# A nanobody against a DUF2007 domain-containing protein

An acidic surface poses an awkward chemical problem. Its carboxylates are well solvated, so a binder that covers them must replace the water they lose while also fitting any nonpolar side chains among them. The target here, a DUF2007 domain-containing protein from Weeksellaceae, is a small, glutamate-rich example, and the binder is a 126-residue nanobody.

Target sequence: MKNPVPVFESESEKEIITVKALLEDAGIAVTDSGADHPKEDNGLASLFVDLPDEARAFKIIDAWLQENESE

Starting nanobody: QVQLVESGGGLVQAGDSLRLSCAASGRIRSNYVMAWFRQAPGKEREFVAAIRWIGSTTYYADSVRGRFTISKDNAKNTVNLRMNSLKSEDTAIYYCAARRPYSGDDIYDEEEYKYWGQGTQVTVSS

A model of the two together, with the target as the first chain:
């Protein structure tokens, strides 16, 4: 991954796992910032993609967020 | 559900600097885009700058590039606009706005922004 950019962060491990899988299913390579040292800082984990994939990742994440926004 | 409140406006001299802040309350997802628009008397509202809530990607109108800097503070849930080398043509009401995560090449289009603040006046005198 040459130009990693963050595209998602959450305190919820379930959300991180779900969104990471969603992006990977779309063929986007994903790096989890907390994979090696998961529990530091403010309790947030972040997902990173390579810069060329940023726009497509945001579209997928937006669709997921819209589907899962119940309030 | 999301409320935005601008602050930091005022009367300054040409060449001065000014910092605007936008405090967000309510639920903002990390993928939202925050922006500043401005409206001078008798003119249509125009895009000034935007920043993705997550990451560091920023966007600027050509008229402000190199003079204005947009930034965010995740801890304070705020977005800031530092305005340097102010000119009389920068006089306007400045609005903070937010939109759902980026969905195309329309980051500049005000109709895509769902949440708006009340505006803060910036007046630049000579």

Structures and outcomes alike come from a model's predictions of the interface, and none is measured. Residues are numbered sequentially along each chain, without an antibody numbering scheme. Each trial changes the working design, the best so far, and is compared with it.

## The CDR1 and CDR3 loops

The starting nanobody has no reliable placement on the target, so when the first trial makes S30N in CDR1, the old serine has no contacts we can assign. The variant scores about level with the start. The amide yields no settled pose either, and Ser30 stays.

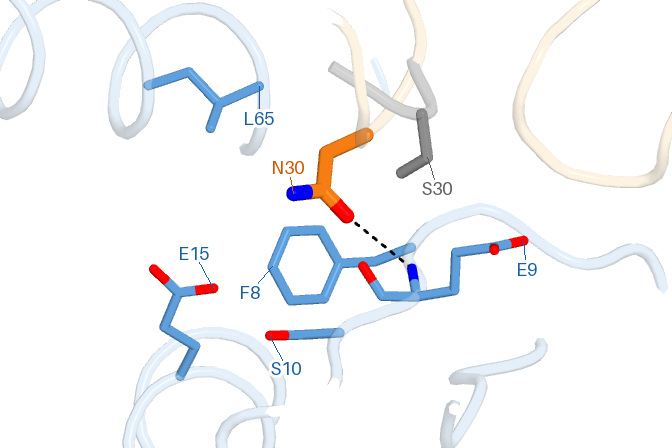
S30N near the target's Phe8, Glu9 and Glu15, with the old side chain in gray, the new one in orange and target residues in blue. Dashes in these pictures mark polar contacts in a single prediction; the text counts only contacts that most of the models share.

Next comes P101R in CDR3, where the proline likewise has no known partner. The score is essentially unchanged. A positive charge might seem a natural match for an acidic target, but the pose remains uncertain and the proline is kept.

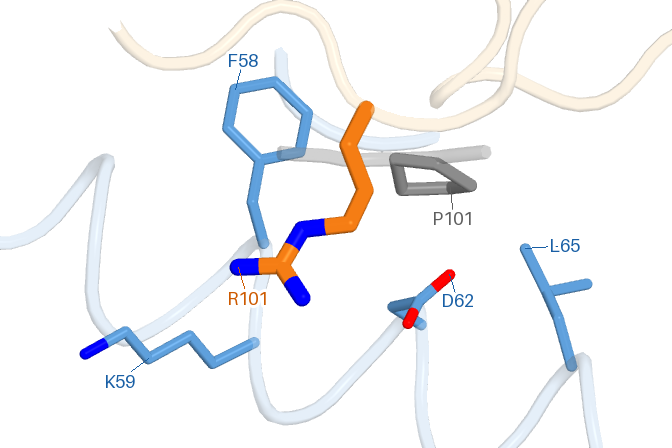
P101R with the target's Phe58, Lys59, Asp62 and Leu65.

S103E puts the opposite charge into the same loop, at another residue without assignable contacts. This too scores on a par with the start and produces no dependable pose. With neither version placed, we learn little about the position, and the working design is unchanged.

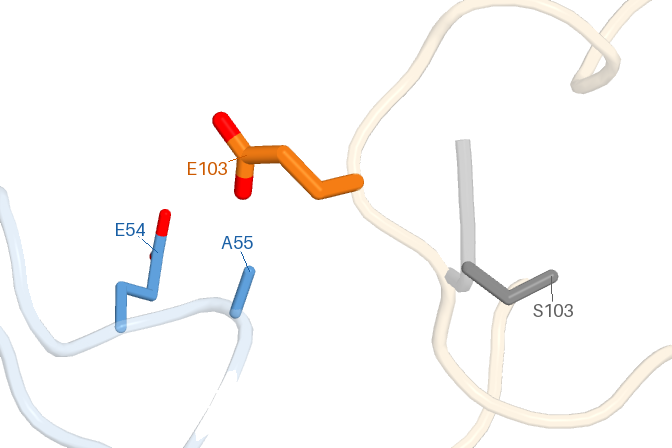
S103E near the target's Glu54 and Ala55, with the old binder laid onto the new pose.

## Position 56 in CDR2

S56T adds a methyl group to a CDR2 serine that is still unplaced on the target. The variant scores above the start and becomes the working design. A pose now emerges, with Thr56 hydrogen bonding to the target's helical Glu54 through both backbone and side chain. Serine also has a hydroxyl, so the gain may come from threonine's branching, which restricts how the side chain and loop can sit.

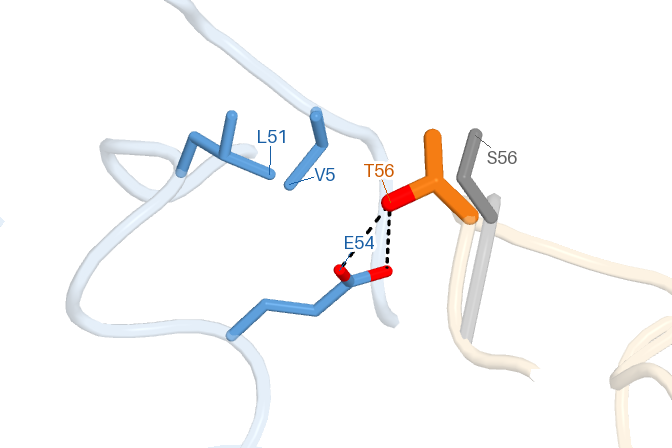
S56T with the target's Val5, Leu51 and Glu54, the old binder laid onto the new pose.

T56N then exchanges that threonine, with its two bonds to target Glu54, for a longer amide. It scores below the working design, and Thr56 stays. Asn56 finds no lasting contact and the pose shifts. The binder's Gly55 loses its backbone bond to target Pro6, Thr57 its side-chain bond to Glu54, and Pro101 its packing on Asp62. Binder Arg29 and Tyr32 reach the target's Glu15 and Glu69 instead, apparently a poor trade. The amide probably cannot reproduce the hydroxyl's geometry.

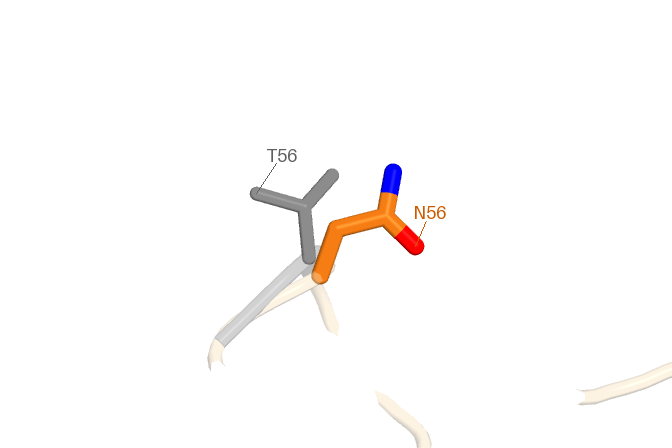
T56N with the old binder laid onto the new pose and no target residue close enough to draw.

## CDR3, CDR2 and the target's helix and strand

In CDR3, Tyr102 rests against the target's Gln66, and Y102P swaps its aromatic ring for proline. The result scores far above the working design and is carried forward. Pro102 packs on target Asp62, a contact that binder Pro101 gives up, and its backbone hydrogen bonds to Gln66. Proline has no amide hydrogen, so its carbonyl must be the acceptor. Two consecutive prolines probably stiffen the loop in a shape that suits this helix.

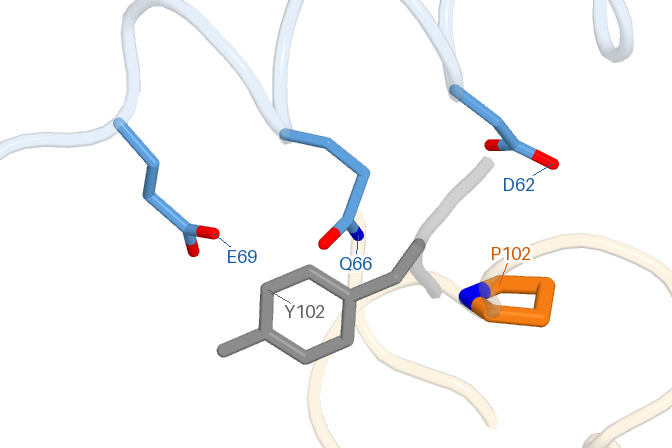
Y102P with the target's Asp62, Gln66 and Glu69.

The binder's Ile54 in CDR2 touches the target strand at Pro6, Val7, Phe8 and Glu9, and also Phe58 on the helix. I54V shortens it by one carbon. This scores far below the working design and is dropped. Val54 keeps the other partners but no longer reaches Phe8. Binder Ser30 gains a bond to the backbone of target Glu9, while Pro102 comes off Asp62. Isoleucine's extra reach seems necessary to fill the space between strand and helix.

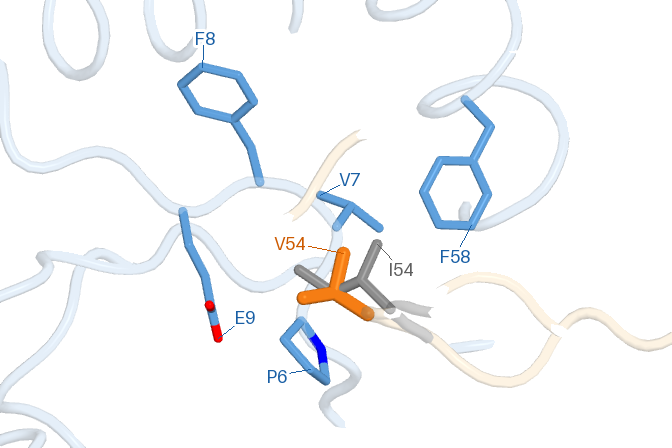
I54V with the target's Pro6, Val7, Phe8, Glu9 and Phe58.

P101R is tried again, now that Pro101 packs on the target's Leu65 and bonds to Gln66 through its backbone. This time it scores far below the working design. The complex can no longer be placed with confidence, plausibly because a long, flexible side chain undoes the shape set by the proline pair. Pro101 stays. The earlier tie probably meant only that there was no defined interface to lose.

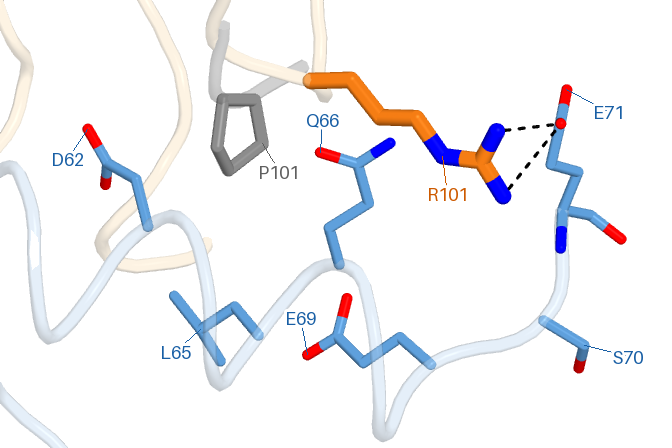
P101R with the target's Asp62, Leu65, Gln66, Glu69 and Glu71.

Back in CDR2, Thr57 makes backbone and side-chain hydrogen bonds to the target's Glu54, and T57L substitutes a purely hydrocarbon side chain. The variant scores above the working design and takes its place, so we now carry S56T/T57L/Y102P. Leu57 gives up those bonds and lies against target Glu54, Ala55 and Phe58. With binder Thr56 still serving the carboxylate, covering this nonpolar patch is probably worth more than a second polar partner.

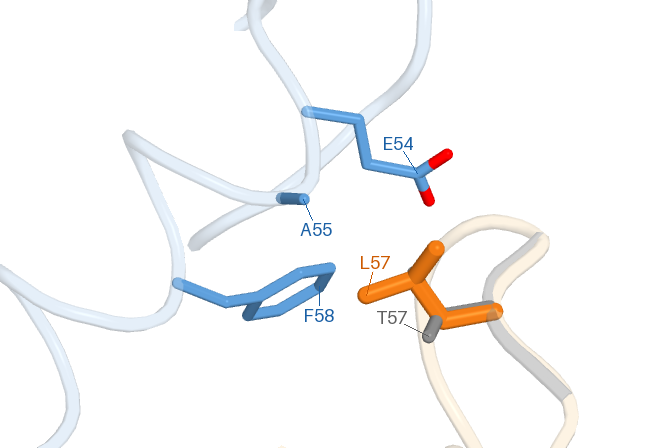
T57L with the target's Glu54, Ala55 and Phe58.

## Around the target's Phe58 and Asp62

The binder's Arg52, in CDR2, packs on target Phe58 and forms a salt bridge with Asp62. R52K keeps the charge but changes the group that carries it. Its score falls far below that of the working design, and the arginine is retained. No reliable pose remains, which suggests that charge alone is insufficient. A flat guanidinium can lie against an aromatic ring while donating several hydrogen bonds, a combination lysine offers poorly.

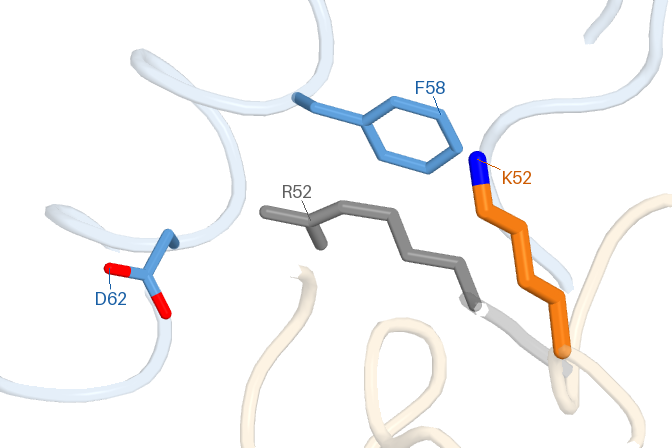
R52K with the target's Phe58 and Asp62.

I54V returns with Leu57 now in the binder, and with Ile54 still spanning target Pro6 to Glu9 and Phe58. Once more it scores far below the working design and is discarded. Valine again misses Phe8, and here the pose shifts and binder Pro102 loses its bond to target Gln66. The nearby leucine evidently does not make up for the missing carbon.

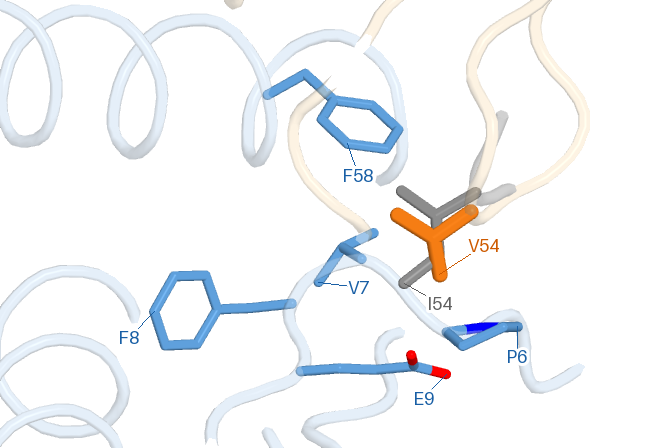
I54V in the Leu57 background, with the target's Pro6, Val7, Phe8, Glu9 and Phe58.

P101R is also repeated in this background, replacing the proline that touches target Leu65 and Gln66. It scores far below the working design, so Pro101 remains. In a shifted pose, Arg101 packs on target Phe58 and pairs with Asp62, the very contacts that binder Arg52 loses. In CDR1, Arg29 reaches target Glu15, and Ser30 trades packing on Glu9 for packing on Phe8 and a bond to the Glu9 backbone. The two arginines seem to compete for one site, so the new salt bridge to Asp62 merely displaces an existing one.

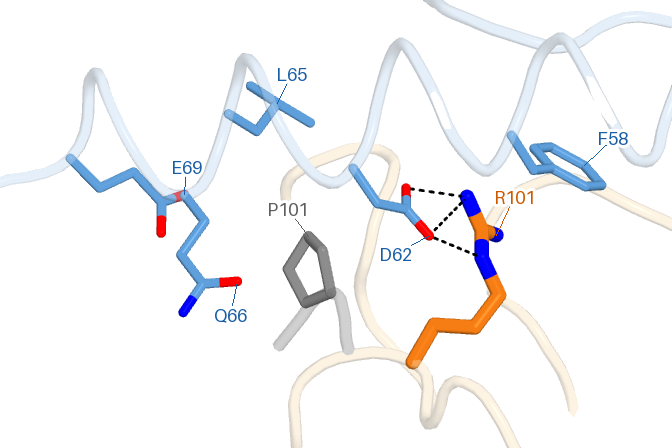
P101R in the Leu57 background, with the target's Phe58, Asp62, Leu65 and Gln66.

## The rest of CDR3

Asp106 of the binder has no consistent contact with the target, and D106F turns it into a large aromatic. The variant scores far below the working design and is not kept. The pose becomes uncertain, which direct contacts cannot explain. The aspartate may help hold CDR3 in shape, but that is conjecture.

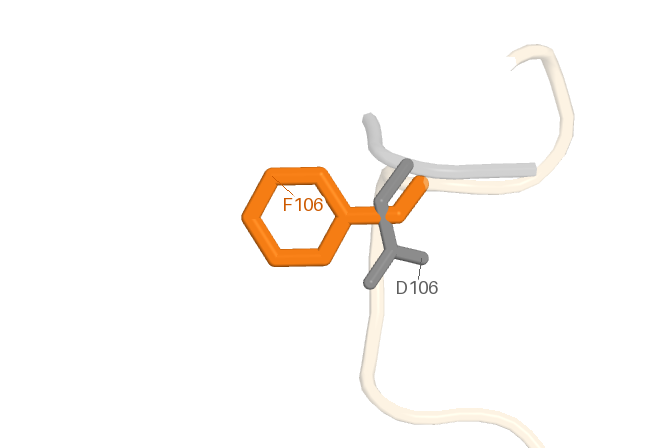
D106F with the variant laid onto the earlier design's pose and no target residue close enough to draw.

Binder Ser103 sits against the target's Gln66, and S103A removes only its hydroxyl. This scores far below the working design, leaving the serine in place. Ala103 still touches Gln66, but the neighbouring Pro102 loses its backbone bond to that residue. The hydroxyl may help orient the turn that presents the carbonyl.

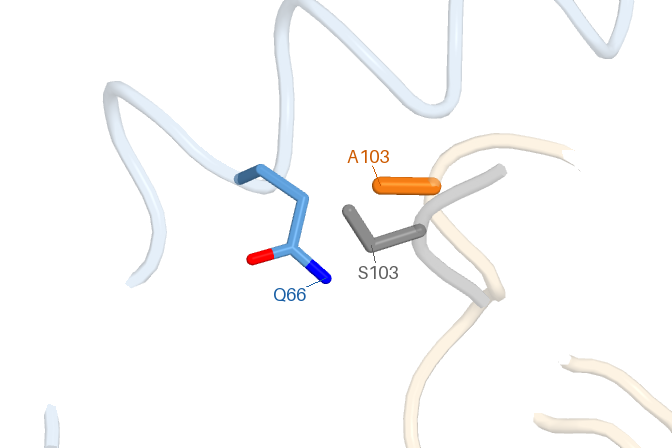
S103A with the target's Gln66.

## The CDR2 turn

R52I puts a branched hydrocarbon where the binder's arginine meets target Phe58 and Asp62. It scores far below the working design, and Arg52 stays. As with lysine, there is no trustworthy pose. Isoleucine could in principle pack on a ring, but it is shorter and offers the carboxylate nothing. Together, the two replacements suggest that this position needs both packing and charge.

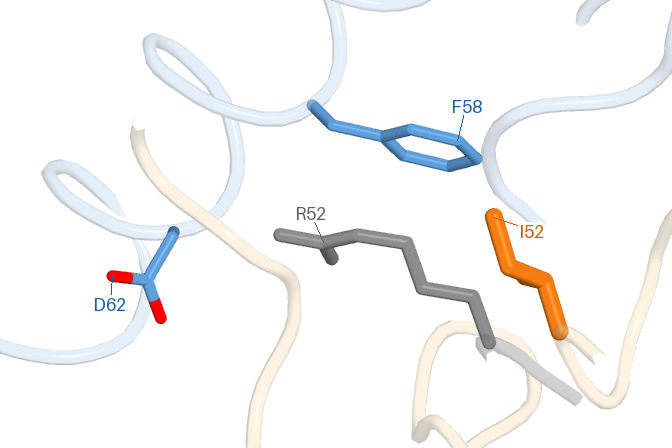
R52I with the target's Phe58 and Asp62.

Gly55 of the binder makes a backbone-to-backbone hydrogen bond with the target's Pro6, and G55R gives it a long, charged side chain. The score lands far below the working design's, so the glycine is kept. The model no longer settles on a pose. So close an approach between backbones probably leaves little room, and the turn may also need angles that glycine adopts most easily.

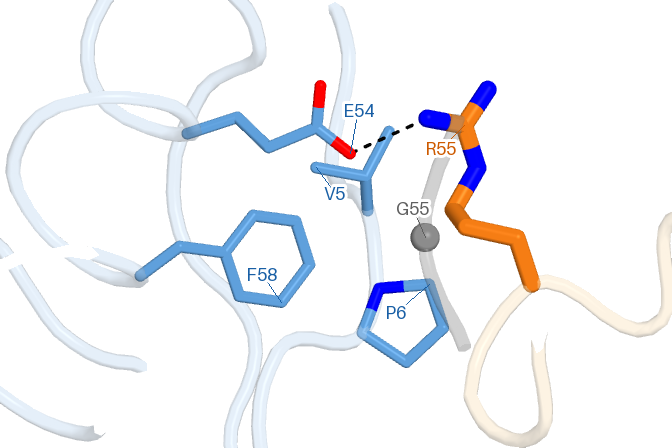
G55R with the target's Val5, Pro6, Glu54 and Phe58.

T56S restores the original serine at the position that bonds twice to target Glu54. The reversion scores far below the working design and is set aside. Ser56 makes both bonds, so they cannot account for the difference. In CDR3, Pro102 loses its bond to target Gln66, while Pro101 gains packing on Asp62. Threonine's methyl group may steady CDR2 and thereby the seating of the whole binder.

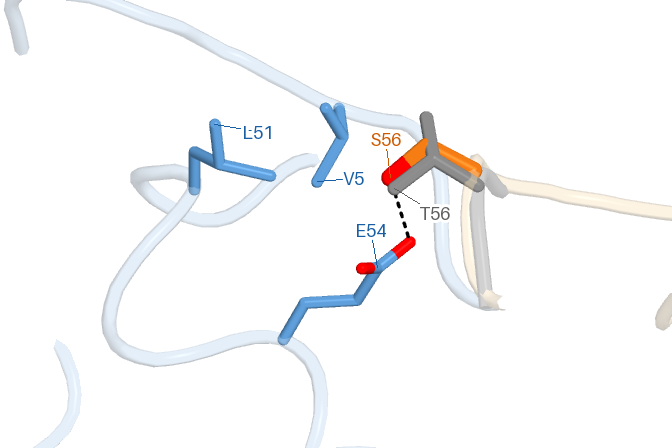
T56S with the target's Val5, Leu51 and Glu54.

## CDR3 beside the target's Gln66

P102Y brings back the tyrosine where the binder's proline packs on target Asp62 and bonds to Gln66. It scores far below the working design, and Pro102 is retained. Tyr102 only packs on Gln66. Binder Pro101 moves onto Asp62 and loses its own bond to Gln66, and Ser103 leaves that glutamine too. Three residues change partners, which supports the idea that Pro102 positions the whole segment.

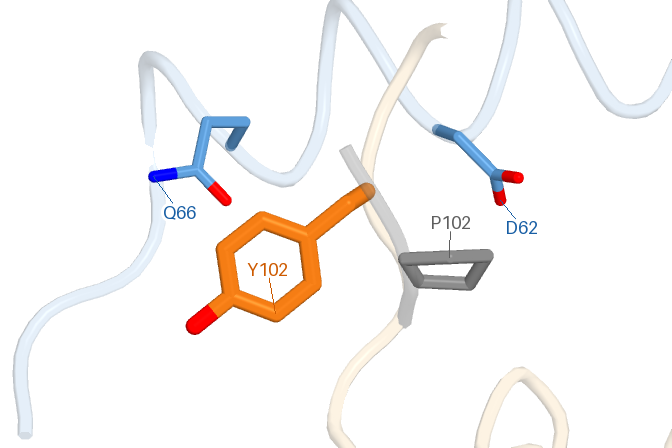
P102Y with the target's Asp62 and Gln66.

P101L offers a flexible hydrophobe in place of the proline that contacts target Leu65 and Gln66. This scores below the working design and is not adopted. Leu101 goes to target Phe58 in a shifted pose. Binder Arg29 picks up target Glu15 and Leu65, and Ser30 moves from Glu9 to Phe8, but Arg52 loses its salt bridge to Asp62 and Gly55 its bond to Pro6. Like arginine, leucine seems to draw the loop toward Phe58 at the expense of CDR2.

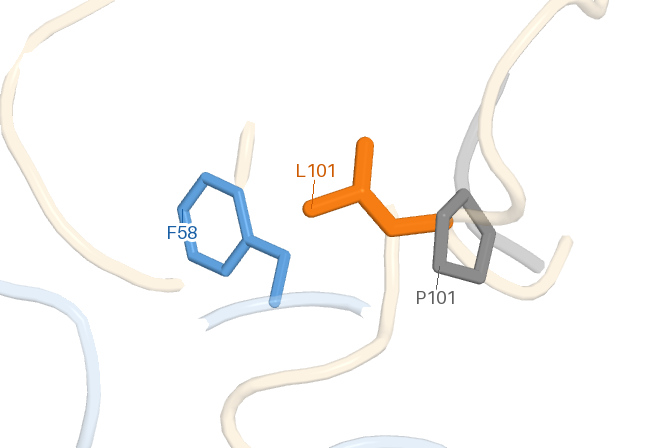
P101L with the target's Phe58, the old binder laid onto the new pose.

## What this target wants

The best design overall is S56T/T57L/Y102P, which scores far above the start and has a confidently predicted interface.

Final nanobody: QVQLVESGGGLVQAGDSLRLSCAASGRIRSNYVMAWFRQAPGKEREFVAAIRWIGTLTYYADSVRGRFTISKDNAKNTVNLRMNSLKSEDTAIYYCAARRPPSGDDIYDEEEYKYWGQGTQVTVSS

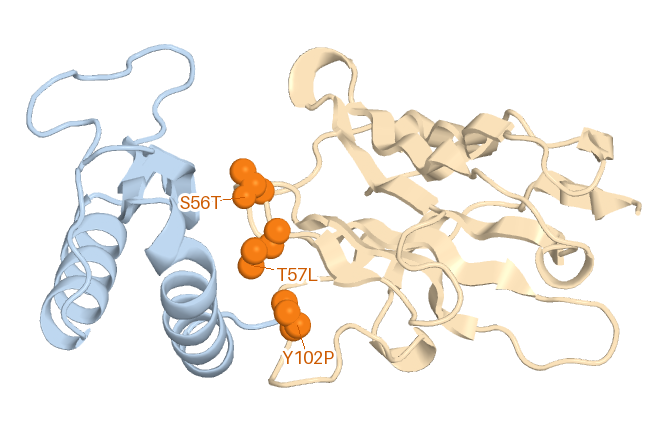
The final complex, with the target in pale blue, the binder in pale orange and the side chains that differ from the start as orange spheres.

The predictions favor a CDR2 that bridges the target's strand and helix. It needs Arg52 for both the ring of target Phe58 and the charge of Asp62, Ile54 to reach Phe8, and Gly55 for the backbone bond to Pro6. Thr56 supplies a branched, hydroxyl-bearing partner for target Glu54, while Leu57 covers the nonpolar surface at Ala55 and Phe58.

In CDR3, they favor the compact Pro101, Pro102 and Ser103 segment against target Asp62, Leu65 and Gln66, with backbone atoms making the hydrogen bonds. At the edges, binder Ser30 touches target Glu9, Asn31 touches Leu65, and Arg100 pairs with Glu71, though no trial in the settled pose tests their importance.

The predictions argue against trimming the binder's side chains at 54, 56 or 103, giving up either proline, replacing Arg52 with charge or grease alone, and putting an aromatic at 106. Acidic as this target is, arginine added at 55 or 101 brings no predicted gain. What the model rewards is a close fit, with a positive charge where there is a carboxylate free to meet it.